# Arginines, prolines and a helix end: an antibody on a bacterial monooxygenase

The target is a bacterial monooxygenase, possibly one domain of a longer protein.

Target sequence: MTRRVRVLVWHADLGAPEELLETYHQVSRKMAGTAGLLGNELLRSTTEPGTYVLISEWESLAAFRAWDVSDGHLVTVPLRRFRDPRRPGRPFDICEVDAAY

Starting design, an antibody Fv with heavy and light chains, each numbered sequentially from its first residue: VH: DVQLQESGPSLVKPSQTLSLTCSVTGDTTLVFDMSWIRKFPGNRLEYMGYVELNGNAVYNPSLKSRISITRDTSKNQYYLDLNSVTTEDTATYYCANDYFDYWGQGTLVTVSA VL: DIVLTQSPATLSVTPGNSVSLSCRASQSIYSFLHWYQQKSHESPRLLIKAANLRESGIPSRFSGSGSGTDFTLSINSVETEDFGMYFCQQLFTLPYTFGGGTKLEIK

The predicted pose of the binder on its target:
């Protein structure tokens, strides 16, 4: 059975919350229609001020991987500057949906 | 912990291609994107571009016609190719990770006839 | 391209005294600024990220402040190992440009 995938990427606004939100909207509009992309959300942390998580959902790991290595991935470049500098190491996670209700 | 190491020729002739390798050792899972930066004589630093682990690269527009940054994940190596060099490309070349907390030692490349 | 102007170009100081180094951006870069130290024959060493976040392992005598266009690196009670070059870098807009540097030298 093919499992859906959620990709989480931690971001920080670094004093520019409106720039982060506008950049998110611009990137998301360009992502519309991407094969295998089910949607995405930008979450603002209630416990860590200035911290955000961008969550995208994909039909499968294969669909995410195909997009990840394609030129289509380059539309996300404007968001790179907002990756959270307070999270050294791995600022993202790639998760299969193991269970849901 | 991560170690970065630049390698390649120290002397390149004008009009040739400058080719450098950045080798990653230690906890290679801490390195995702790799940037190349160069320092000219006179202490001017220039950001050249980066490549993501997935192979997608973004370049400084001033170099875009001449530069290629690639990688080989099986070898934990990242590559810089700069075409059609002139003496103005003489510099110390560095690789650095996504957060710029790890830098290679730098390698001086002299472009001379 | 965003221009970062560092001043002064050279700063002579007696060890034990405190100094401040300036970096000014040609447009707002919010807090997207890193500070580096580079000693002779070494690679750059990240000191401060995101304008004011001291990197792990960096002595507490180093601190960063500012946002928008005006940024300061402060070194309280300069030690002999602190002499060398200091650079700022903006990470707001590609290409991620660097300042021209400030040389900190013994008086």
């Amino acid at each position: 059975m093919t499992r859906r995938v959620r990709v989480l990427v931690w971001h920080a606004d670094l004093g520019a919350p409106e720039e982060l939100l506008e950049t998110y909207h611009q990137v998301s509009r360009k992502m519309a229609g991407t094969a295998g992309l089910l949607g995405n959300e930008l979450l603002r942390s209630t416990t860590e001020p200035g911290t955000y998580v961008l969550i995208s959902e994909w039909e499968s790991l294969a669909a995410f991987r195909a997009w990840d290595v394609s030129d289509g991935h380059l539309v996300t470049v404007p968001l790179r500057r907002f990756r959270d500098p307070r999270r050294p190491g791995r600022p993202f996670d790639i998760c299969e949906v193991d269970a849901a209700y | 912990d991560v170690q970065l190491q630049e390698s390649g020729p120290s002397l390149v002739k004008p009009s040739q291609t400058l080719s450098l390798t950045c080798s990653v050792t230690g906890d290679t899972t801490l390195v995702f994107d790799m940037s190349w930066i160069r320092k000219f004589p006179g202490n001017r630093l220039e950001y050249m571009g980066y490549v993501e682990l997935n192979g997608n690269a973004v370049y400084n527009p001033s170099l875009k016609s001449r530069i290629s940054i690639t990688r080989d994940t099986s070898k934990n190596q990242y590559y810089l190719d700069l075409n059609s060099v002139t003496t103005e490309d003489t510099a110390t070349y560095y690789c650095a990770n996504d957060y710029f907390d790890y830098w290679g030692q730098g390698t001086l490349v002299t472009v001379s006839a | 391209d965003i221009v970062l102007t560092q001043s002064p170009a050279t700063l002579s100081v007696t060890p034990g005294n405190s100094v401040s180094l300036s970096c000014r951006a040609s447009q707002s870069i919010y807090s997207f600024l890193h500070w580096y130290q580079q000693k002779s024959h070494e690679s750059p060493r990240l000191l401060i990220k995101a304008a004011n976040l001291r990197e792990s392992g960096i002595p507490s005598r180093f601190s960063g402040s500012g946002s928008g266009t005006d940024f300061t690196l402060s070194i309280n009670s300069v030690e002999t190992e602190d002499f060398g070059m200091y650079f700022c870098q903006q990470l707001f807009t590609l290409p991620y440009t660097f300042g021209g540097g400030t040389k900190l030298e013994i008086k």

All structures and all changes in binding described here are computed by a prediction model; none has been measured in the laboratory.

## Trial 1: heavy F to E at position 32, heavy Y to F at position 99, light F to N at position 32

Three aromatic residues change together. Heavy F32, in CDR-H1, lies against target G89, R90 and F92. Heavy Y99, in CDR-H3, covers target P85 and P91. Light F32, in CDR-L1, sits against target L14, R81 and F82.

Computed binding goes down sharply, and the starting design remains the current lead. The model no longer places the binder reliably, so no new contacts can be read. Replacing two aromatic rings with polar or charged side chains probably costs nonpolar contact, but the trial cannot divide the blame among the three mutations.

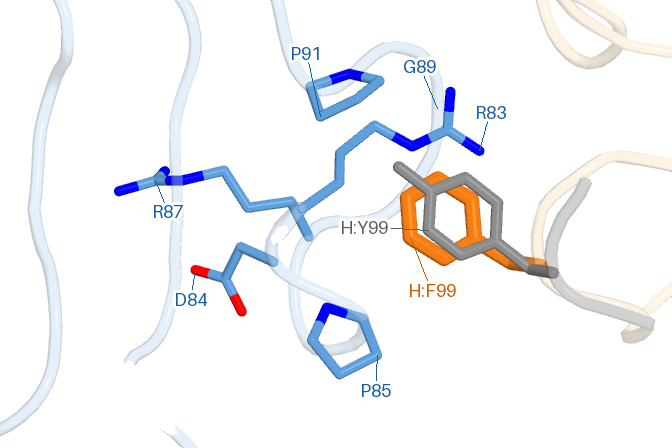
Heavy Y to F at position 99, with the old side chain gray, the new one orange and target residues, including P85 and P91, blue. Dashes in these pictures mark polar contacts in a single prediction; the description keeps to bonds found in a majority of the models.

## Trial 2: heavy N to H at position 56

Heavy N56, in CDR-H2, hydrogen-bonds to the backbone of target D68 and S70 and to H73, and it also rests against L74.

The mutation is predicted to be beneficial, so H56 enters the current lead. The histidine hydrogen-bonds to the backbone of V69 and S70 and makes side-chain contact with V69 and L74. A likely reason is that its larger ring adds contact surface while staying polar enough for hydrogen bonds.

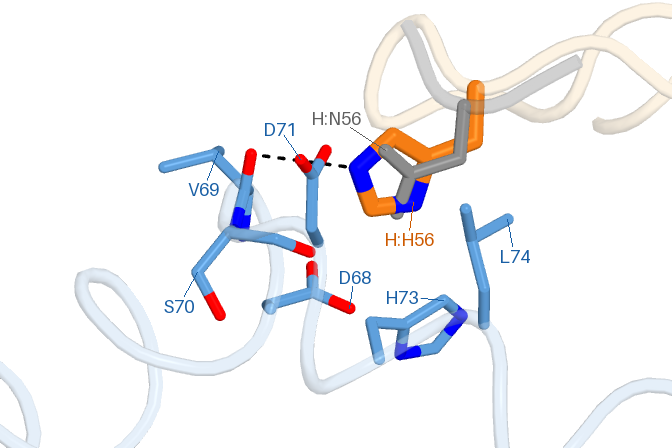
Heavy N to H at position 56, beside target residues D68 to S70, H73 and L74.

## Trial 3: light Y to D at position 30

Light Y30, in CDR-L1, touches target G15, A16 and E19, and hydrogen-bonds to E19.

The design ranks much worse, and Y30 stays. The model gives no dependable arrangement for the variant. Aspartate lacks the aromatic ring and would bring a negative charge towards E19, itself negative; both probably count against it.

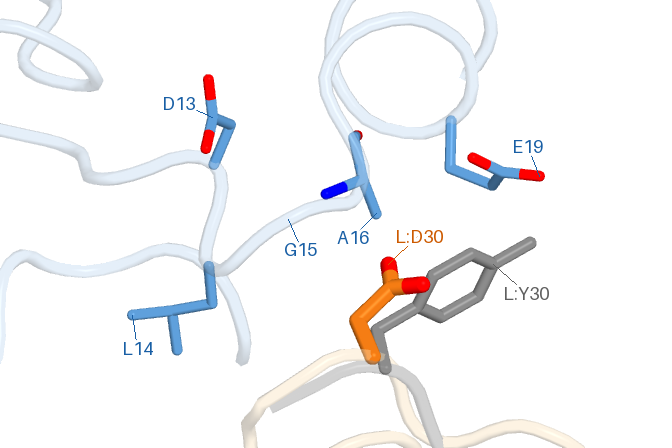
Light Y to D at position 30, with the variant laid onto the earlier design's pose near target A16 and E19.

## Trial 4: heavy Y to G at position 50

Heavy Y50, in CDR-H2, lies against target R80. Glycine removes the side chain entirely.

Predicted binding is reduced, and the current lead keeps Y50. G50 has no lasting contact with the target. Heavy E52 now reaches R80, but heavy Y99 loses a hydrogen bond to the backbone of R87 and light Y30 loses its contact with G15. The missing aromatic surface at R80 is the likely cause.

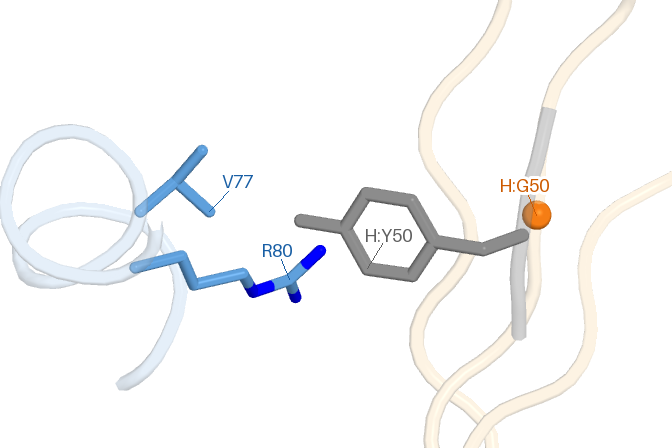
Heavy Y to G at position 50, near target V77 and R80.

## Trial 5: heavy F to D at position 32, heavy Y to R at position 99, light Y to K at position 30

Heavy F32 still lies against target G89, R90 and F92. In the current lead, heavy Y99 hydrogen-bonds to the backbone of D84 and R87 and covers P85, R87, P88 and P91. Light Y30 touches G15, A16 and E19, with a hydrogen bond to E19.

This combination is predicted to be strongly deleterious, and none of it is kept. Once more the binder has no trustworthy placement. All three positions lose an aromatic ring, which probably matters, though their separate shares are unknown.

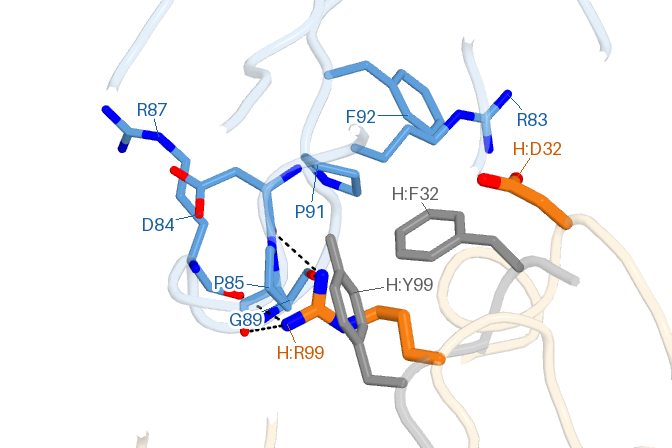
Heavy Y to R at position 99 and F to D at position 32, near target residues R83 to P85, R87 and G89 to F92.

## Trial 6: heavy D to R at position 98, light L to V at position 53

Heavy D98, in CDR-H3, is close to target R80 and R83 but makes little firm contact in the current lead. Light L53, in CDR-L2, rests against R86.

The pair ranks worse, leaving the lead unchanged. R98 hydrogen-bonds to the backbone of R80 and lies along R83, where two positive charges meet. V53 keeps its contact with R86, and light A50 joins it there. Elsewhere, heavy D33 loses its salt bridge with R80, Y50 its contact with R80, and Y99 its hydrogen bond to the backbone of R87. Repulsion between arginines is a plausible reason.

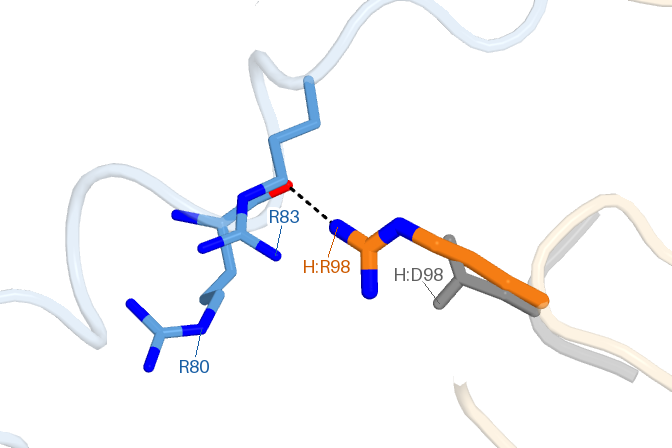
Heavy D to R at position 98, beside target R80 and R83.

## Trial 7: heavy D to H at position 33, heavy Y to F at position 50, light K to Y at position 49

Heavy D33, in CDR-H1, forms salt bridges with target R80 and R83. Heavy Y50 lies against R80. Light K49, a framework residue, hydrogen-bonds to the backbone of P85.

Computed binding goes down, and all three original residues stay. H33 still touches R80 but has no salt bridge, F50 finds no stable contact, and Y49 lies against P85 and R86. Heavy Y99 also loses its hydrogen bond to the backbone of R87. Losing a negative charge between two arginines is the likeliest cost, though the mutations are not separated.

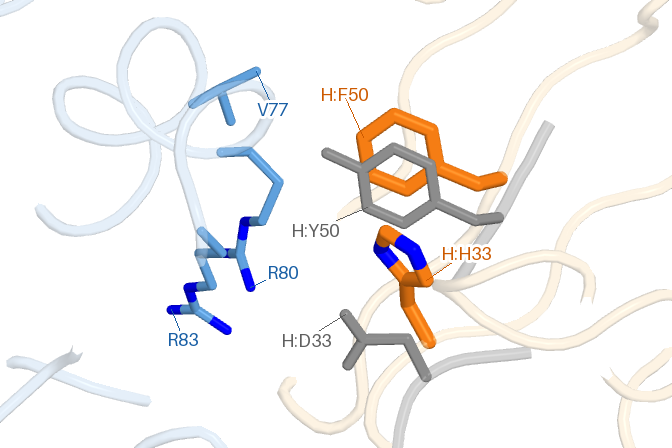
Heavy D to H at position 33 and Y to F at position 50, near target V77, R80 and R83.

## Trial 8: heavy Y to F at position 50, light S to L at position 31

Heavy Y50 again lies against target R80. Light S31, in CDR-L1, touches L14 and shares a backbone-to-backbone hydrogen bond with it.

The design ranks better, and both mutations join the current lead. F50 keeps the contact with R80, and L31 keeps both the contact and the backbone bond with L14. Heavy L30 also comes to rest against G89. Leucine's larger nonpolar side chain probably suits L14, but the gain belongs to the pair.

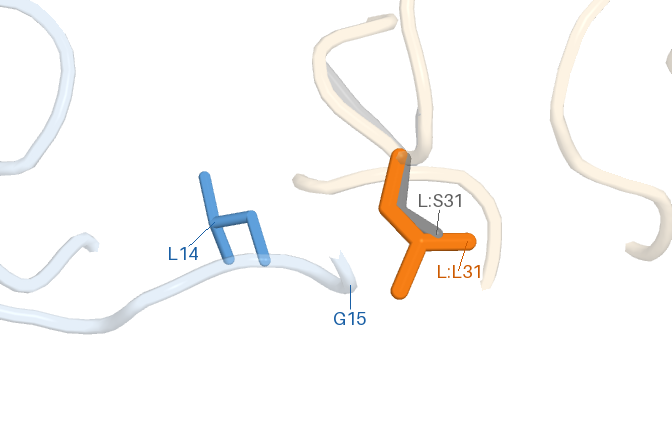
Light S to L at position 31, beside target L14 and G15.

## Trial 9: heavy F to Y at position 32, heavy Y to F at position 99, light T to R at position 93

Heavy F32 covers target G89, R90, P91 and F92. Heavy Y99 covers P85, R87, P88 and P91 and hydrogen-bonds to the backbone of R87. Light T93, in CDR-L3, only grazes R81.

Predicted binding is improved, and all three mutations are carried forward. Y32 keeps G89, P91 and F92. F99 gives up the hydrogen bond but covers R83, D84, P85, P88 and P91. R93 brings a positive charge near R81, which looks unhelpful by itself, and heavy L30 leaves G89. The broad nonpolar contact of F99 with the prolines may help; the trial does not isolate it.

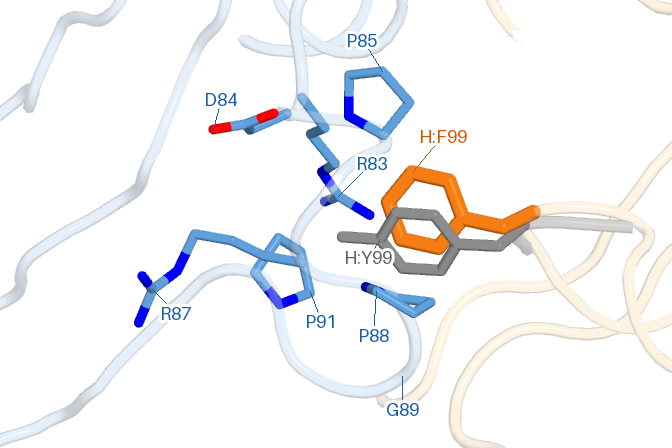
Heavy Y to F at position 99, among target residues R83 to P85, R87 to G89 and P91.

## Trial 10: heavy D to N at position 98, heavy F to I at position 99

Heavy D98 now forms salt bridges with target R80 and R83, while heavy F99 covers R83, D84, P85, P88 and P91.

The pair is predicted to be neutral, so the lead keeps D98 and F99. N98 hydrogen-bonds to the backbone of G89, I99 has only a marginal contact with P85, and heavy V58 gains contact with V77. The contacts do not explain why so much apparent loss leaves the ranking about the same.

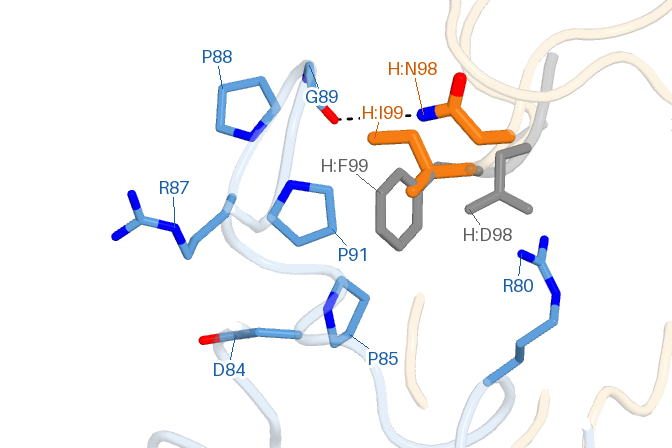
Heavy F to I at position 99 and D to N at position 98, near target R80, D84, P85 and G89.

## Trial 11: heavy Y to I at position 32, light Y to V at position 30, light L to F at position 94

Heavy Y32 lies against target G89, P91 and F92. Light Y30 touches G15, A16 and E19 and hydrogen-bonds to E19. Light L94, in CDR-L3, is at the edge of contact with V77.

Computed binding drops a long way, and the lead stands. I32 touches R90, P91 and F92, V30 retains only a trace of contact with A16, and F94 has none that lasts. Heavy D98 loses its salt bridge with R80, and light L31 its backbone bond with L14. Valine cannot replace tyrosine's aromatic ring or its hydrogen bond to E19, a probable contributor to the loss.

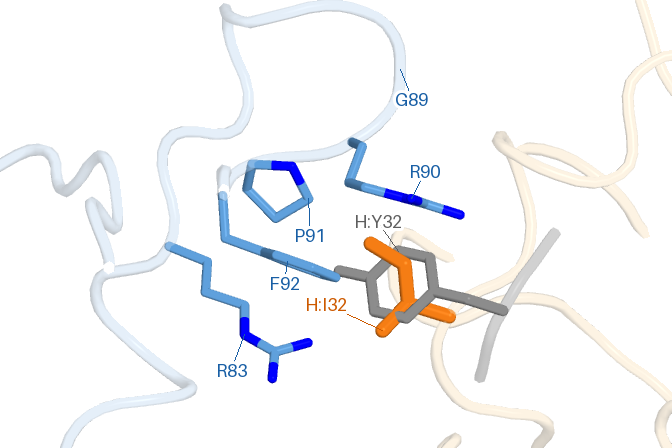
Heavy Y to I at position 32, near target G89 to F92.

## Trial 12: heavy L to S at position 30, heavy F to W at position 99

Heavy L30, in CDR-H1, has slight contact with target G89. Heavy F99 covers R83, D84, P85, P88 and P91.

Predicted binding is essentially unchanged, and neither mutation is adopted. S30 has no steady contact. W99 keeps every contact of F99, adds G89 and hydrogen-bonds to its backbone. Tryptophan is also large and aromatic, which probably lets it fill the same role, yet the added contacts bring no predicted gain.

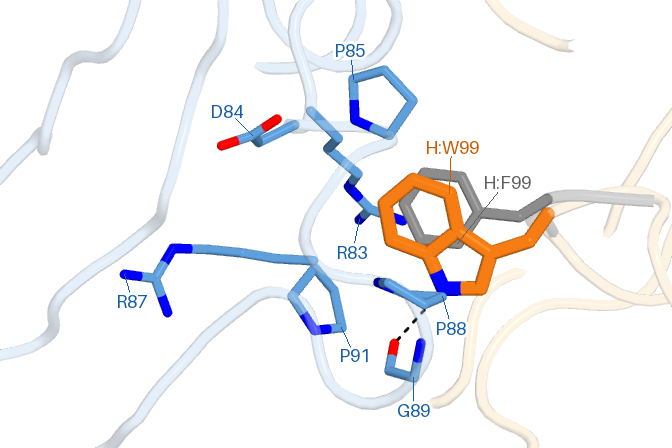
Heavy F to W at position 99, among target residues R83 to P85, R87 to G89 and P91.

## Trial 13: light L to A at position 91

Light L91, in CDR-L3, has only a faint contact with target R81.

The mutation ranks about the same, and L91 stays. A91 has the same faint contact. With so little interaction at stake, a smaller side chain probably costs little.

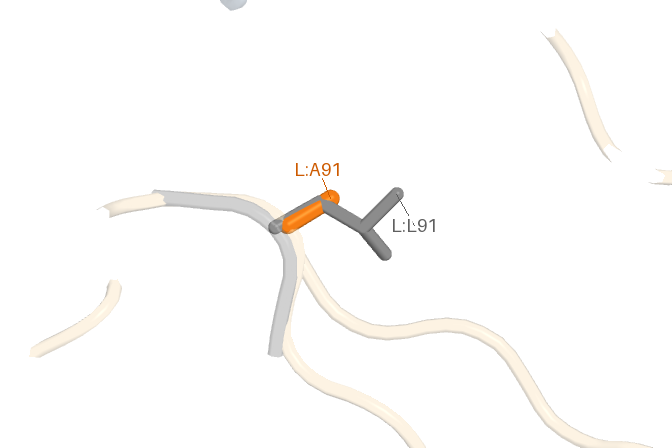
Light L to A at position 91, with no target residue close enough to be drawn.

## Trial 14: heavy D to E at position 33, light L to E at position 31

Heavy D33 lies against target R80 and forms salt bridges with R80 and R83. Light L31 touches L14 and shares a backbone bond with it.

The pair is predicted to be deleterious, and the lead keeps D33 and L31. E33 retains both salt bridges, and E31 retains both interactions with L14. However, heavy E52 loses a salt bridge with R83, D98 one with R80, and F99 its contact with D84; heavy N54 gains contact with V69. A charged side chain beside nonpolar L14 is a plausible drawback, but the two effects are not separated.

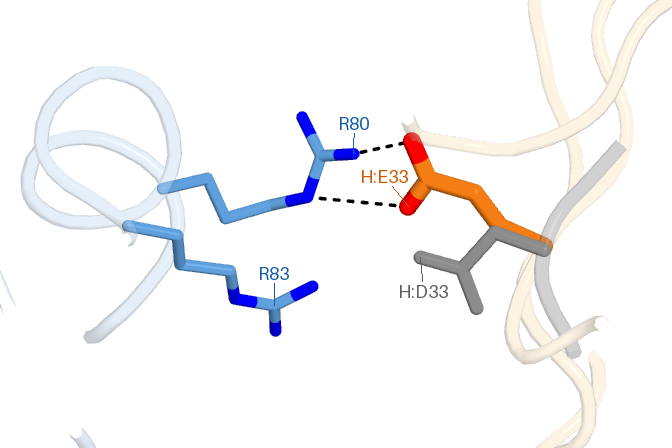
Heavy D to E at position 33, beside target R80 and R83.

## Trial 15: heavy L to Q at position 30, light F to L at position 32

Heavy L30 has slight contact with target G89. Light F32 lies against L14, R81 and F82.

Computed binding goes down, and both original residues stay. Q30 keeps the slight contact, while L32 keeps L14 and R81 but loses F82. Heavy Y32 gains a hydrogen bond to R90 and light L31 a contact with G15, but heavy E52 loses its salt bridge with R83 and D98 its bridge with R80. The smaller, non-aromatic leucine probably fills the space near F82 less well.

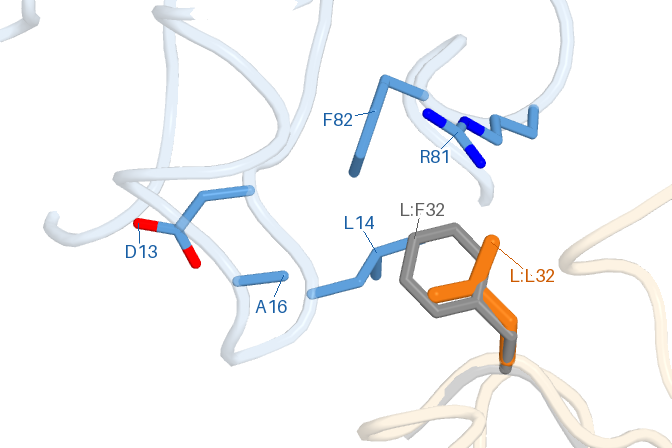
Light F to L at position 32, near target L14, R81 and F82.

## The final design

The best design overall is the lead established in trial 9. It carries heavy F32Y, Y50F, N56H and Y99F, and light S31L and T93R. It ranks far better than the start, as a prediction.

Final design, heavy and light chains: VH: DVQLQESGPSLVKPSQTLSLTCSVTGDTTLVYDMSWIRKFPGNRLEYMGFVELNGHAVYNPSLKSRISITRDTSKNQYYLDLNSVTTEDTATYYCANDFFDYWGQGTLVTVSA VL: DIVLTQSPATLSVTPGNSVSLSCRASQSIYLFLHWYQQKSHESPRLLIKAANLRESGIPSRFSGSGSGTDFTLSINSVETEDFGMYFCQQLFRLPYTFGGGTKLEIK

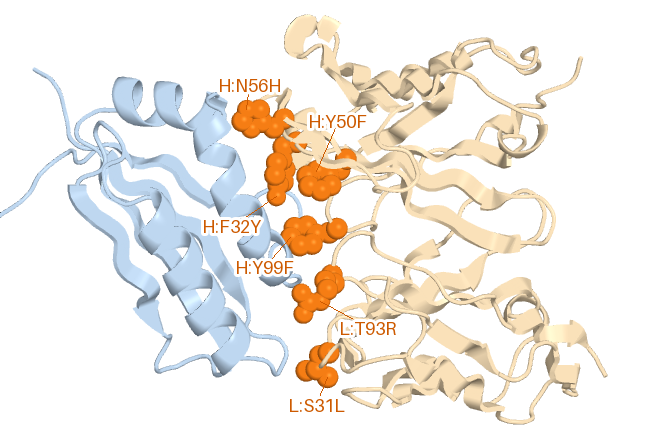
The whole final complex, with the target pale blue, the binder pale orange and the side chains that differ from the start shown as orange spheres.

## What this target wants from a binder

The predictions favor negative charge facing target R80 and R83. Heavy D33, E52 and D98 supply it in the final model. Histidine at 33 and arginine at 98 appear only in losing combinations, so avoiding them is sensible but not proven. Asparagine at 98 is tolerated alongside isoleucine at 99.

Heavy position 50 needs a side chain: glycine alone is predicted to hurt, while phenylalanine can rest against R80. Its one losing appearance comes with other mutations. At heavy 56, histidine is the clearest single gain, near V69, S70 and L74.

Around the target's prolines, heavy 99 favors a large aromatic residue, although the neutral isoleucine pair shows this is not absolute. Arginine there appears only in a strongly losing trial. Heavy 32 works as phenylalanine or tyrosine; acidic residues and isoleucine occur only in losing combinations.

On the light chain, Y30 is the position to protect. Aspartate alone is predicted to be strongly unfavorable, and lysine and valine appear in similarly poor trials. Leucine at 31 belongs to a winning pair, glutamate to a losing one. Phenylalanine at 32 is the safer choice near L14, R81 and F82. Light 91 tolerates trimming, and arginine at 93 is accepted in a winning set without being shown to help.